# Tuning an antibody against an SCP2 domain-containing protein

The target was an SCP2 domain-containing protein from Streptomycetaceae: MTVDHRTLFGALLADDDFTARLKDRGLSLYFVPPEPGAAVFVSSDGVAAGEPPFPPTLRFEMGQDTAHEIWSGRLPLMNAVVERRLAIKGPVGRVRQLADLLPAVCATYAELSARPRS

The starting antibody Fv, with VH and VL each numbered sequentially: VH: QVQLVQSGAEVKKPGASVKVSCKAFGYTDIDIIMHWVRQAPGQGLEWVGWIFLLNGKTNYAQKFQGRVTMTRDTSISTAYMELSRLRSDDTAVYYCARPDPKVYGKSVMAYWGQGTMVTVSS VL: DIQMTQSPSSVSASVGDRVTIACRASQSIGSRLNWYQQRPGKAPQLLIYAASTLQSGVPSRFSGSGSGTDFTLTINSLQPEDFATYYCQQAYSHPLTFGGGTKLEIK

Here is the predicted structure of the unmutated complex.
Amino acid sequence: MTVDHRTLFGALLADDDFTARLKDRGLSLYFVPPEPGAAVFVSSDGVAAGEPPFPPTLRFEMGQDTAHEIWSGRLPLMNAVVERRLAIKGPVGRVRQLADLLPAVCATYAELSARPRS
Amino acid sequence: QVQLVQSGAEVKKPGASVKVSCKAFGYTDIDIIMHWVRQAPGQGLEWVGWIFLLNGKTNYAQKFQGRVTMTRDTSISTAYMELSRLRSDDTAVYYCARPDPKVYGKSVMAYWGQGTMVTVSS
Amino acid sequence: DIQMTQSPSSVSASVGDRVTIACRASQSIGSRLNWYQQRPGKAPQLLIYAASTLQSGVPSRFSGSGSGTDFTLTINSLQPEDFATYYCQQAYSHPLTFGGGTKLEIK
Repeated sequence: MTVDHRTLFGALLADDDFTARLKDRGLSLYFVPPEPGAAVFVSSDGVAAGEPPFPPTLRFEMGQDTAHEIWSGRLPLMNAVVERRLAIKGPVGRVRQLADLLPAVCATYAELSARPRS
Repeated sequence: QVQLVQSGAEVKKPGASVKVSCKAFGYTDIDIIMHWVRQAPGQGLEWVGWIFLLNGKTNYAQKFQGRVTMTRDTSISTAYMELSRLRSDDTAVYYCARPDPKVYGKSVMAYWGQGTMVTVSS
Repeated sequence: DIQMTQSPSSVSASVGDRVTIACRASQSIGSRLNWYQQRPGKAPQLLIYAASTLQSGVPSRFSGSGSGTDFTLTINSLQPEDFATYYCQQAYSHPLTFGGGTKLEIK
């Protein structure tokens, strides 16, 4: 079950609570994998593929394997940074605001990963 | 680019139900919201609600809560809106609309179906 | 619920005129405002999103501005095909709500 960031955050933004928490914090996220053209921008207003419509508050550079381990709850964000599997660009205080949203992200990732093939 | 094609016009009596379909052609990914919007004759636009096509999660305007049900069948790229206990003031054109995943904003209705006229008359 | 108030409800203007349509939200919505054009007998079409960003394919004579509660749609050189009704829509919170519409008639 491959779950990319567009699918994951699309599902999270269908939840009014998660959307409101991003909106209230002014958080916008930009996920940049090594594959060209595969970047994903996320804000409370939606998900966009490719170039961000405005500067993101946080930029994440990581591969698919690292993302899988993080969203599965098996790899803490800061461990991924220390191991140089993840680069985060943006204000440190914003990283903390994201961190307390991670339980919801991981729960949604688990739900999407468990979906049967059609 | 996406094309949305809706089911044909319906004439109903008060108290009946109607189910309108909206089939997507072209860009048919299911990780996107489908909105439903209605327009009474000579009137403005009124949001009914949306369905997230991947998991079927819905959000309805309070006015329709309890009378509207939105569903989908992703195997045929089709969304549905059913409105029950119809009354004469439900007479309207019903539109499906969806964002463009390449355009920012889940509440930006970039593609619209042609509309389905639902007439409720006693 | 966020009420969206459009003005004027209708306007009559000549080809080449500059037309301004106003939209006011009952509370701040930031820049989360979209504009739609609806020609008679047709579905609405997206013109502008995020208050000021033109949708692909929309002529540059259309522009949007504003933030917070007050927004405008401007048509700088009115053309015959611009005969339509224009709706604003807030994208800030549910329920999503539209303005009452502005009918533009070309003399």

All structures and changes in binding were computed predictions, and none was checked by experiment.

Trial 1. The first variant had proline in place of VH Lys106 and asparagine in place of VL Arg32. The lysine had hydrogen-bonded to target Thr19 and the backbones of Leu13 and Asp45, while the arginine had formed a salt bridge with Asp45. Together the swaps were predicted to diminish binding sharply relative to the starting design, which remained the parent. No reliable binding pose emerged, perhaps because two links to Asp45 were disturbed at once.

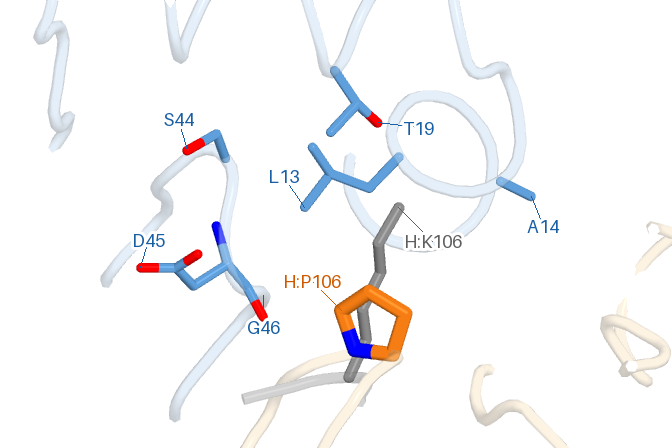
Proline (orange) in place of VH Lys106 (gray), overlaid on the parent's pose, with target residues including Leu13, Thr19 and Asp45 in blue. Throughout, dashed lines are the polar contacts of just the one model drawn; the text goes by what most predictions agree on, which may be fewer bonds.

Trial 2. Leucine in place of VH Lys106 came with asparagine in place of VL His94, which had hydrogen-bonded to target Asp16. Predicted binding fell steeply, and the antibody could not be placed with confidence. Leucine cannot make lysine's side-chain hydrogen bonds, and asparagine may have missed Asp16, so either swap could have been responsible.

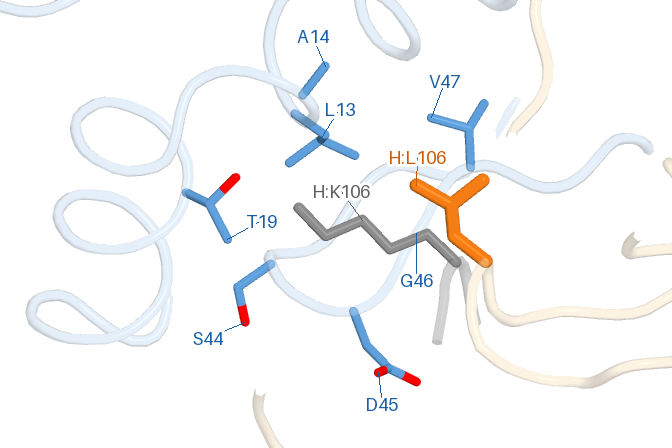
Leucine in place of VH Lys106, near target Leu13, Thr19 and Asp45.

Trial 3. A single swap put leucine in place of VH Gly105, a CDR-H3 residue that had only grazed target Asp45. It was predicted to diminish binding. The pose became uncertain, but a branched, oily side chain plausibly made a poor neighbor for the charged aspartate.

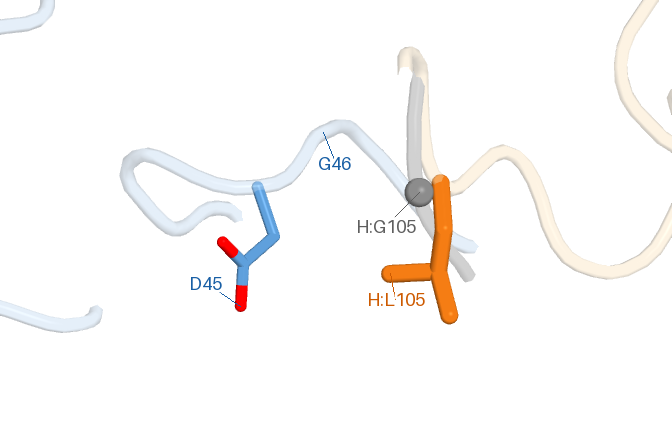
Leucine in place of VH Gly105, beside target Asp45 and Gly46.

Trial 4. CDR-H2 received leucine in place of VH Phe52 and histidine in place of VH Asn59. The phenylalanine had lain against Gly10, Ala11 and Ala14 on a target helix, and the asparagine had hydrogen-bonded to target Asp16. The pair was predicted to diminish binding greatly and gave no dependable contacts. Such small helix residues leave a shallow surface that may suit a flat ring better than leucine, though the histidine could also have done the damage.

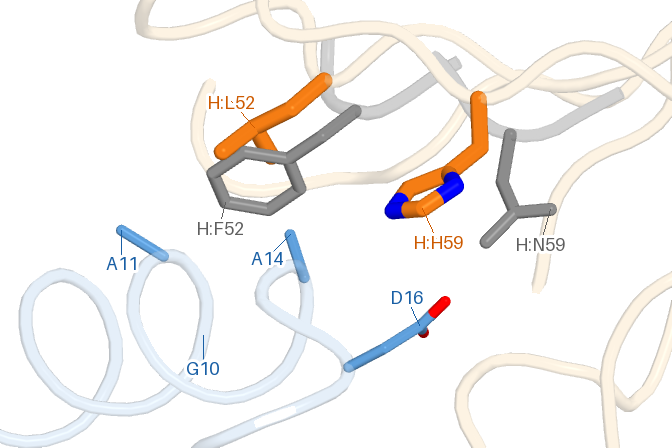
Leucine in place of VH Phe52 and histidine in place of VH Asn59, with target Gly10, Ala11, Ala14 and Asp16.

Trial 5. Next came tryptophan in place of VH Leu54, whose backbone had hydrogen-bonded to target Arg115, and tyrosine in place of VH Asn59, the partner of target Asp16. Computed binding was far weaker than the parent's. The complex had no trustworthy arrangement, possibly because one or both larger side chains crowded the surface.

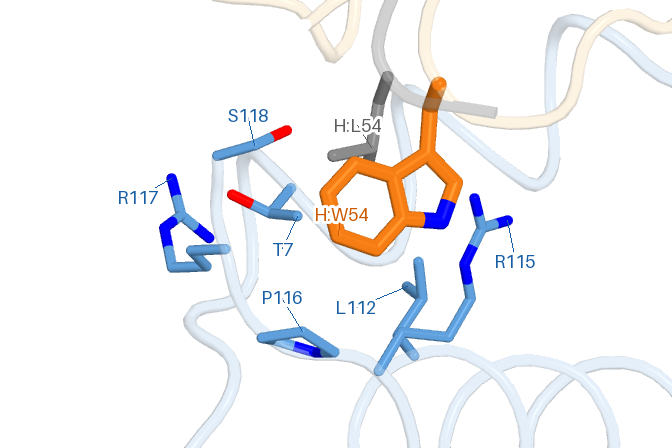
Tryptophan in place of VH Leu54, near target Thr7, Leu112 and Arg115.

Trial 6. Proline in place of VH Lys106 was tried alone, at the position that had touched target Leu13, Thr19 and Asp45. This swap was predicted to diminish binding severely, even with VL Arg32 intact. No convincing pose remained. Proline lacks a backbone NH and, like the leucine in trial 2, has no side-chain amine, so lost hydrogen bonding was a likely cause.

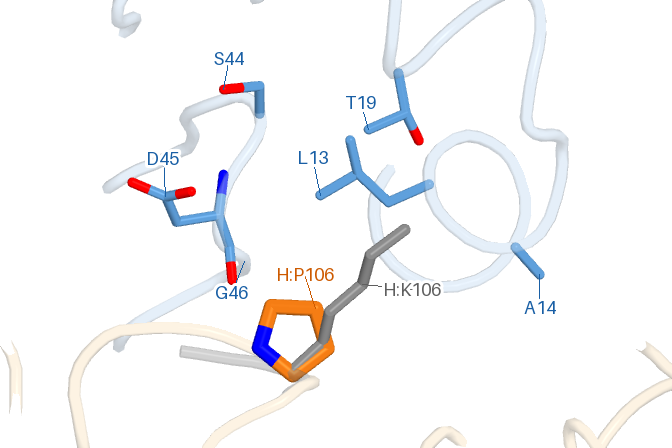
Proline in place of VH Lys106, overlaid on the parent's pose beside target Leu13, Thr19 and Asp45.

Trial 7. This variant carried tyrosine in place of both VH Phe52 and VL Ala91. The phenylalanine had covered target Gly10, Ala11 and Ala14, whereas the alanine had scarcely reached target Asp45. The combination was predicted to boost binding and became the parent. VH Tyr52 kept the helix packing and added a hydrogen bond to the Ala11 backbone. VL Tyr91 rested against Asp45, although VH Tyr104 lost its hydrogen bond to that residue. Either new contact might have accounted for the gain.

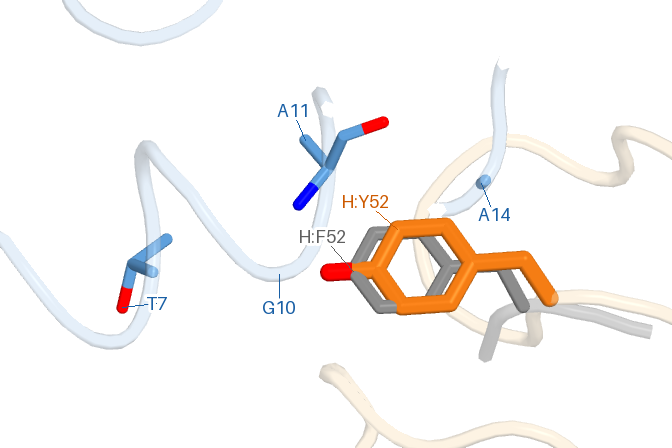
Tyrosine in place of VH Phe52, with target Thr7, Gly10, Ala11 and Ala14.

Trial 8. The new parent received serine in place of VH Lys106 and histidine in place of VL Arg32, both of which had held target Asp45. A large loss of binding was predicted, with no clear docking arrangement. Serine was probably too short to stand in for lysine, and a mostly neutral histidine would be a poor substitute in arginine's salt bridge.

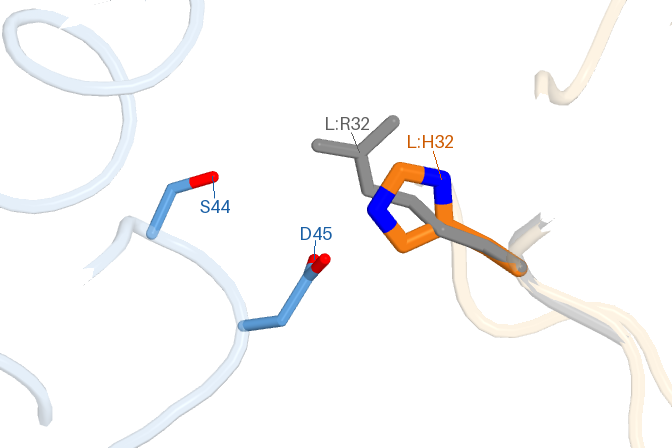
Histidine in place of VL Arg32, overlaid on the parent's pose near target Ser44 and Asp45.

Trial 9. Tryptophan in place of VH Tyr52 was paired with serine in place of VH Gly105. The tyrosine had sat on the target helix and bonded to Ala11, while the glycine had brushed target Asp45. These swaps were predicted to diminish binding markedly. The pose was unresolved; the double ring may have been too bulky against the helix, but its effect could not be separated from the serine's.

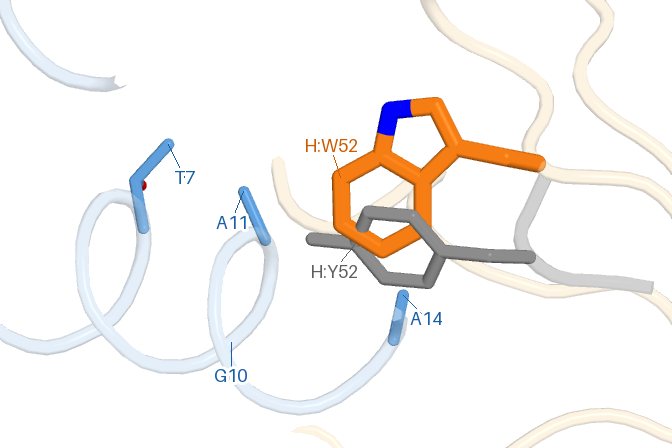
Tryptophan in place of VH Tyr52, with target Thr7, Gly10, Ala11 and Ala14.

Trial 10. CDR-H3 took glutamine in place of VH Val103, which had made no lasting target contact, and asparagine in place of VH Gly105, at the edge of target Asp45. The pair was predicted to boost binding, and both swaps were carried forward. Neither new residue touched the target more than its predecessor. Between them, VH Tyr104 gained a backbone-to-backbone hydrogen bond with target Val47 but lost its packing with target Phe54, and VL Tyr91 no longer leaned on Asp45. The loop may have settled better along the target strand, though the contacts did not clearly explain the gain.

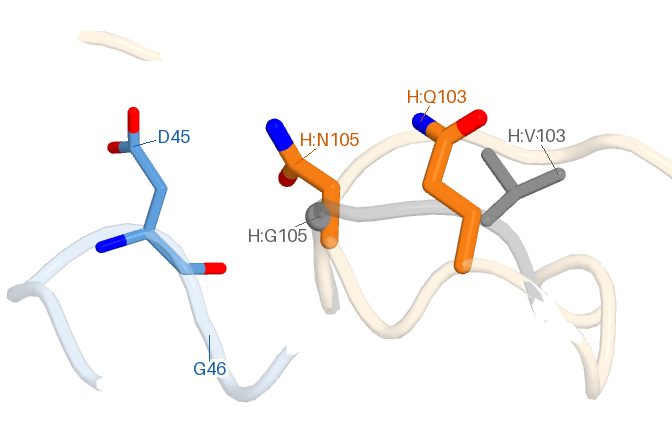
Glutamine in place of VH Val103 and asparagine in place of VH Gly105, with target Asp45 and Gly46.

Trial 11. Aspartate went in place of VH Leu54, which in this parent had both packed against target Arg115 and bonded to it through the backbone. The swap was predicted to diminish binding. A salt bridge with Arg115 replaced the two earlier contacts. Charged groups pay a price for shedding water, so the ion pair may have been worth less than what it displaced.

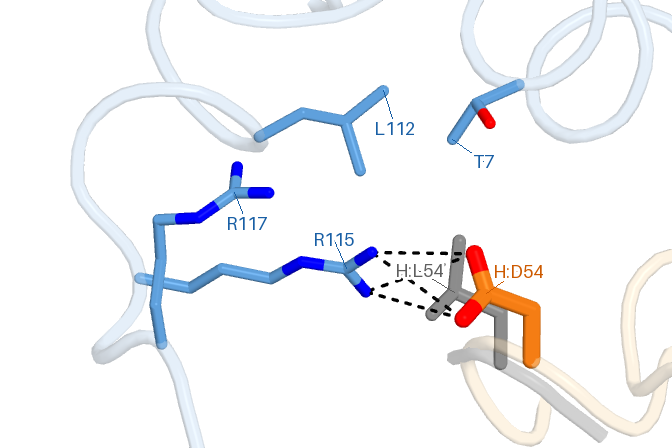
Aspartate in place of VH Leu54, near target Thr7, Leu112, Arg115 and Arg117.

Trial 12. Phenylalanine in place of VH Tyr104 removed one hydroxyl. The tyrosine had rested on target Val47 and Ala48 and shared a backbone hydrogen bond with Val47. Predicted binding was essentially unchanged, so the parent kept its tyrosine. Phenylalanine preserved those contacts and also packed against target Phe41, Ser43, Asp45, Gly46, Pro53 and Phe54. The ring and backbone seemed to matter more than the hydroxyl, and the wider contact brought no evident benefit.

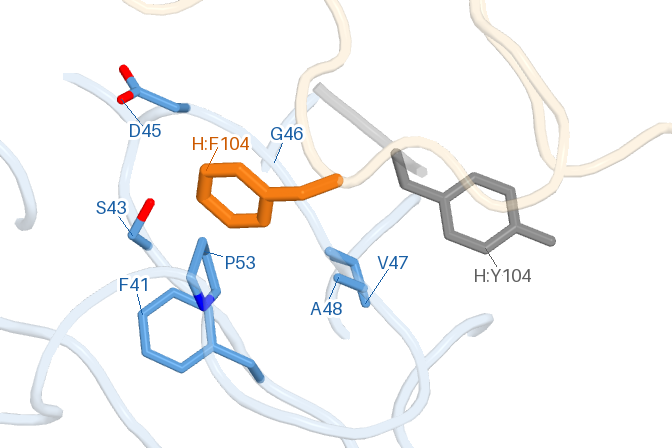
Phenylalanine in place of VH Tyr104, among target Phe41, Ser43, Val47, Ala48 and Pro53.

Trial 13. Leucine in place of VH Tyr52 accompanied histidine in place of VH Leu54, altering the contacts with the target helix around Ala11 and with target Arg115. Modelled binding dropped a long way, and no pose could be trusted. As in trial 4, losing the ring at VH position 52 was a reasonable suspect, but a second swap again clouded the picture.

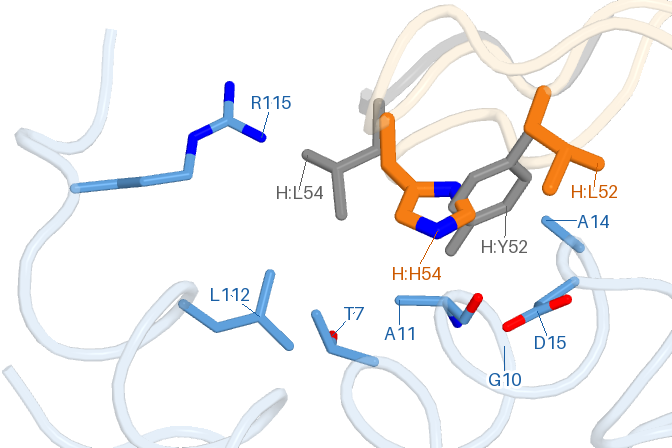
Leucine in place of VH Tyr52 and histidine in place of VH Leu54, overlaid on the parent's pose with target Gly10, Ala11, Ala14 and Arg115.

Trial 14. In CDR-H1, phenylalanine went in place of VH Ile33, which had lacked any consistent contact with the target. It was predicted to boost binding strongly, and the variant became the parent. The ring packed against target Leu13 and Ala14, while hydrogen bonds from VH Tyr52 to target Ala11 and from VH Lys106 to Leu13 disappeared. Covering nonpolar surface beyond isoleucine's reach apparently outweighed both losses.

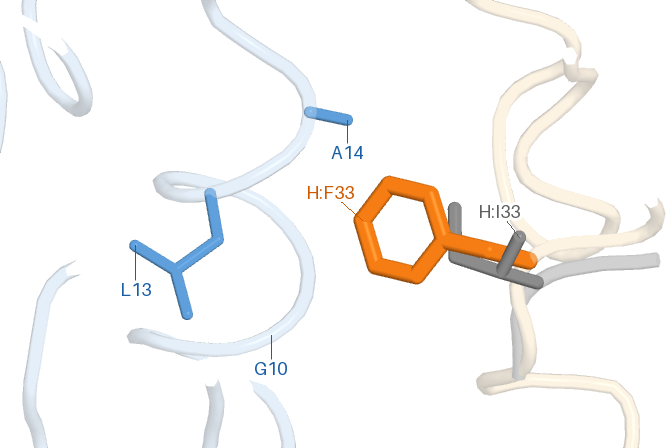
Phenylalanine in place of VH Ile33, with target Gly10, Leu13 and Ala14.

Trial 15. Asparagine was put in place of both VH Phe33 and VH Tyr104. The phenylalanine had covered target Leu13 and Ala14. In this parent, the tyrosine had spread across the target patch around Phe41, Ala48 and Pro53, hydrogen-bonding to Ser43 and Val47. The double swap was predicted to diminish binding drastically, leaving no credible pose. Small polar side chains probably could not replace the rings' packing, though each swap's share was unknown.

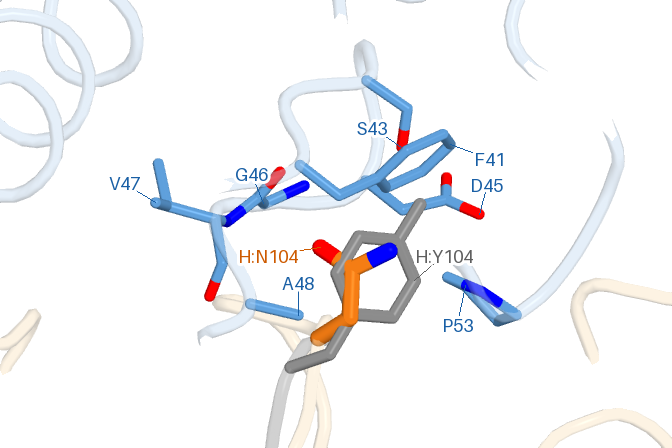
Asparagine in place of VH Tyr104, among target Phe41, Ser43, Val47, Ala48 and Pro53.

The best design was that of trial 14, predicted to bind far better than the start. It carried the new residues Phe33, Tyr52, Gln103 and Asn105 in VH and Tyr91 in VL.

Its sequence: VH: QVQLVQSGAEVKKPGASVKVSCKAFGYTDIDIFMHWVRQAPGQGLEWVGWIYLLNGKTNYAQKFQGRVTMTRDTSISTAYMELSRLRSDDTAVYYCARPDPKQYNKSVMAYWGQGTMVTVSS VL: DIQMTQSPSSVSASVGDRVTIACRASQSIGSRLNWYQQRPGKAPQLLIYAASTLQSGVPSRFSGSGSGTDFTLTINSLQPEDFATYYCQQYYSHPLTFGGGTKLEIK

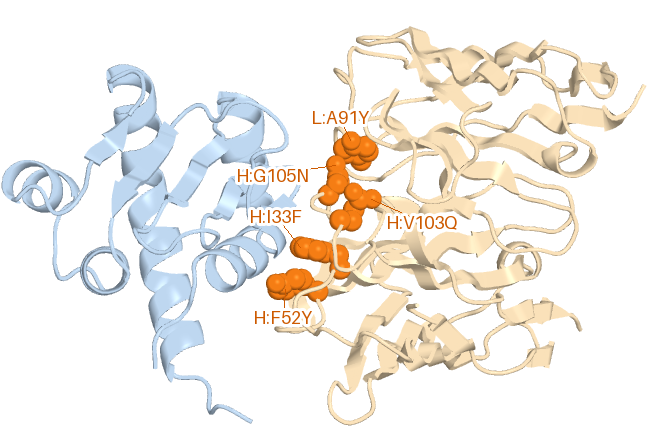
The whole final complex, with the target in pale blue, the antibody in pale orange and side chains that differ from the start as orange spheres.

Against this target, the predictions favored aromatic rings on two patches. On the target helix from Gly10 to Ala14, that meant phenylalanine at VH 33 and a single ring at VH 52, with VH Trp50 and Lys57 also resting on Ala14. On the target strands and loops around Phe41, Val47 and Pro53, it meant tyrosine or phenylalanine at VH 104, with its backbone bonded to Val47. Glutamine and asparagine on either side of it were favored as a pair.

Around those rings, the predictions favored keeping VH Lys106 against target Leu13 and Asp45, VL Arg32 paired with Asp45, VH Asn59 bonded to target Asp16, and VH Leu54 beside target Arg115. VL Tyr92 held target Lys23 but was never varied. The clearest things to avoid were proline at VH 106, leucine at VH 105 and aspartate at VH 54, each of which weakened predicted binding alone. Leucine or tryptophan at VH 52, leucine or serine at VH 106, asparagine at VH 33 and 104, and replacements for VH Asn59 or VL Arg32 also fared poorly, although that evidence came only from paired swaps.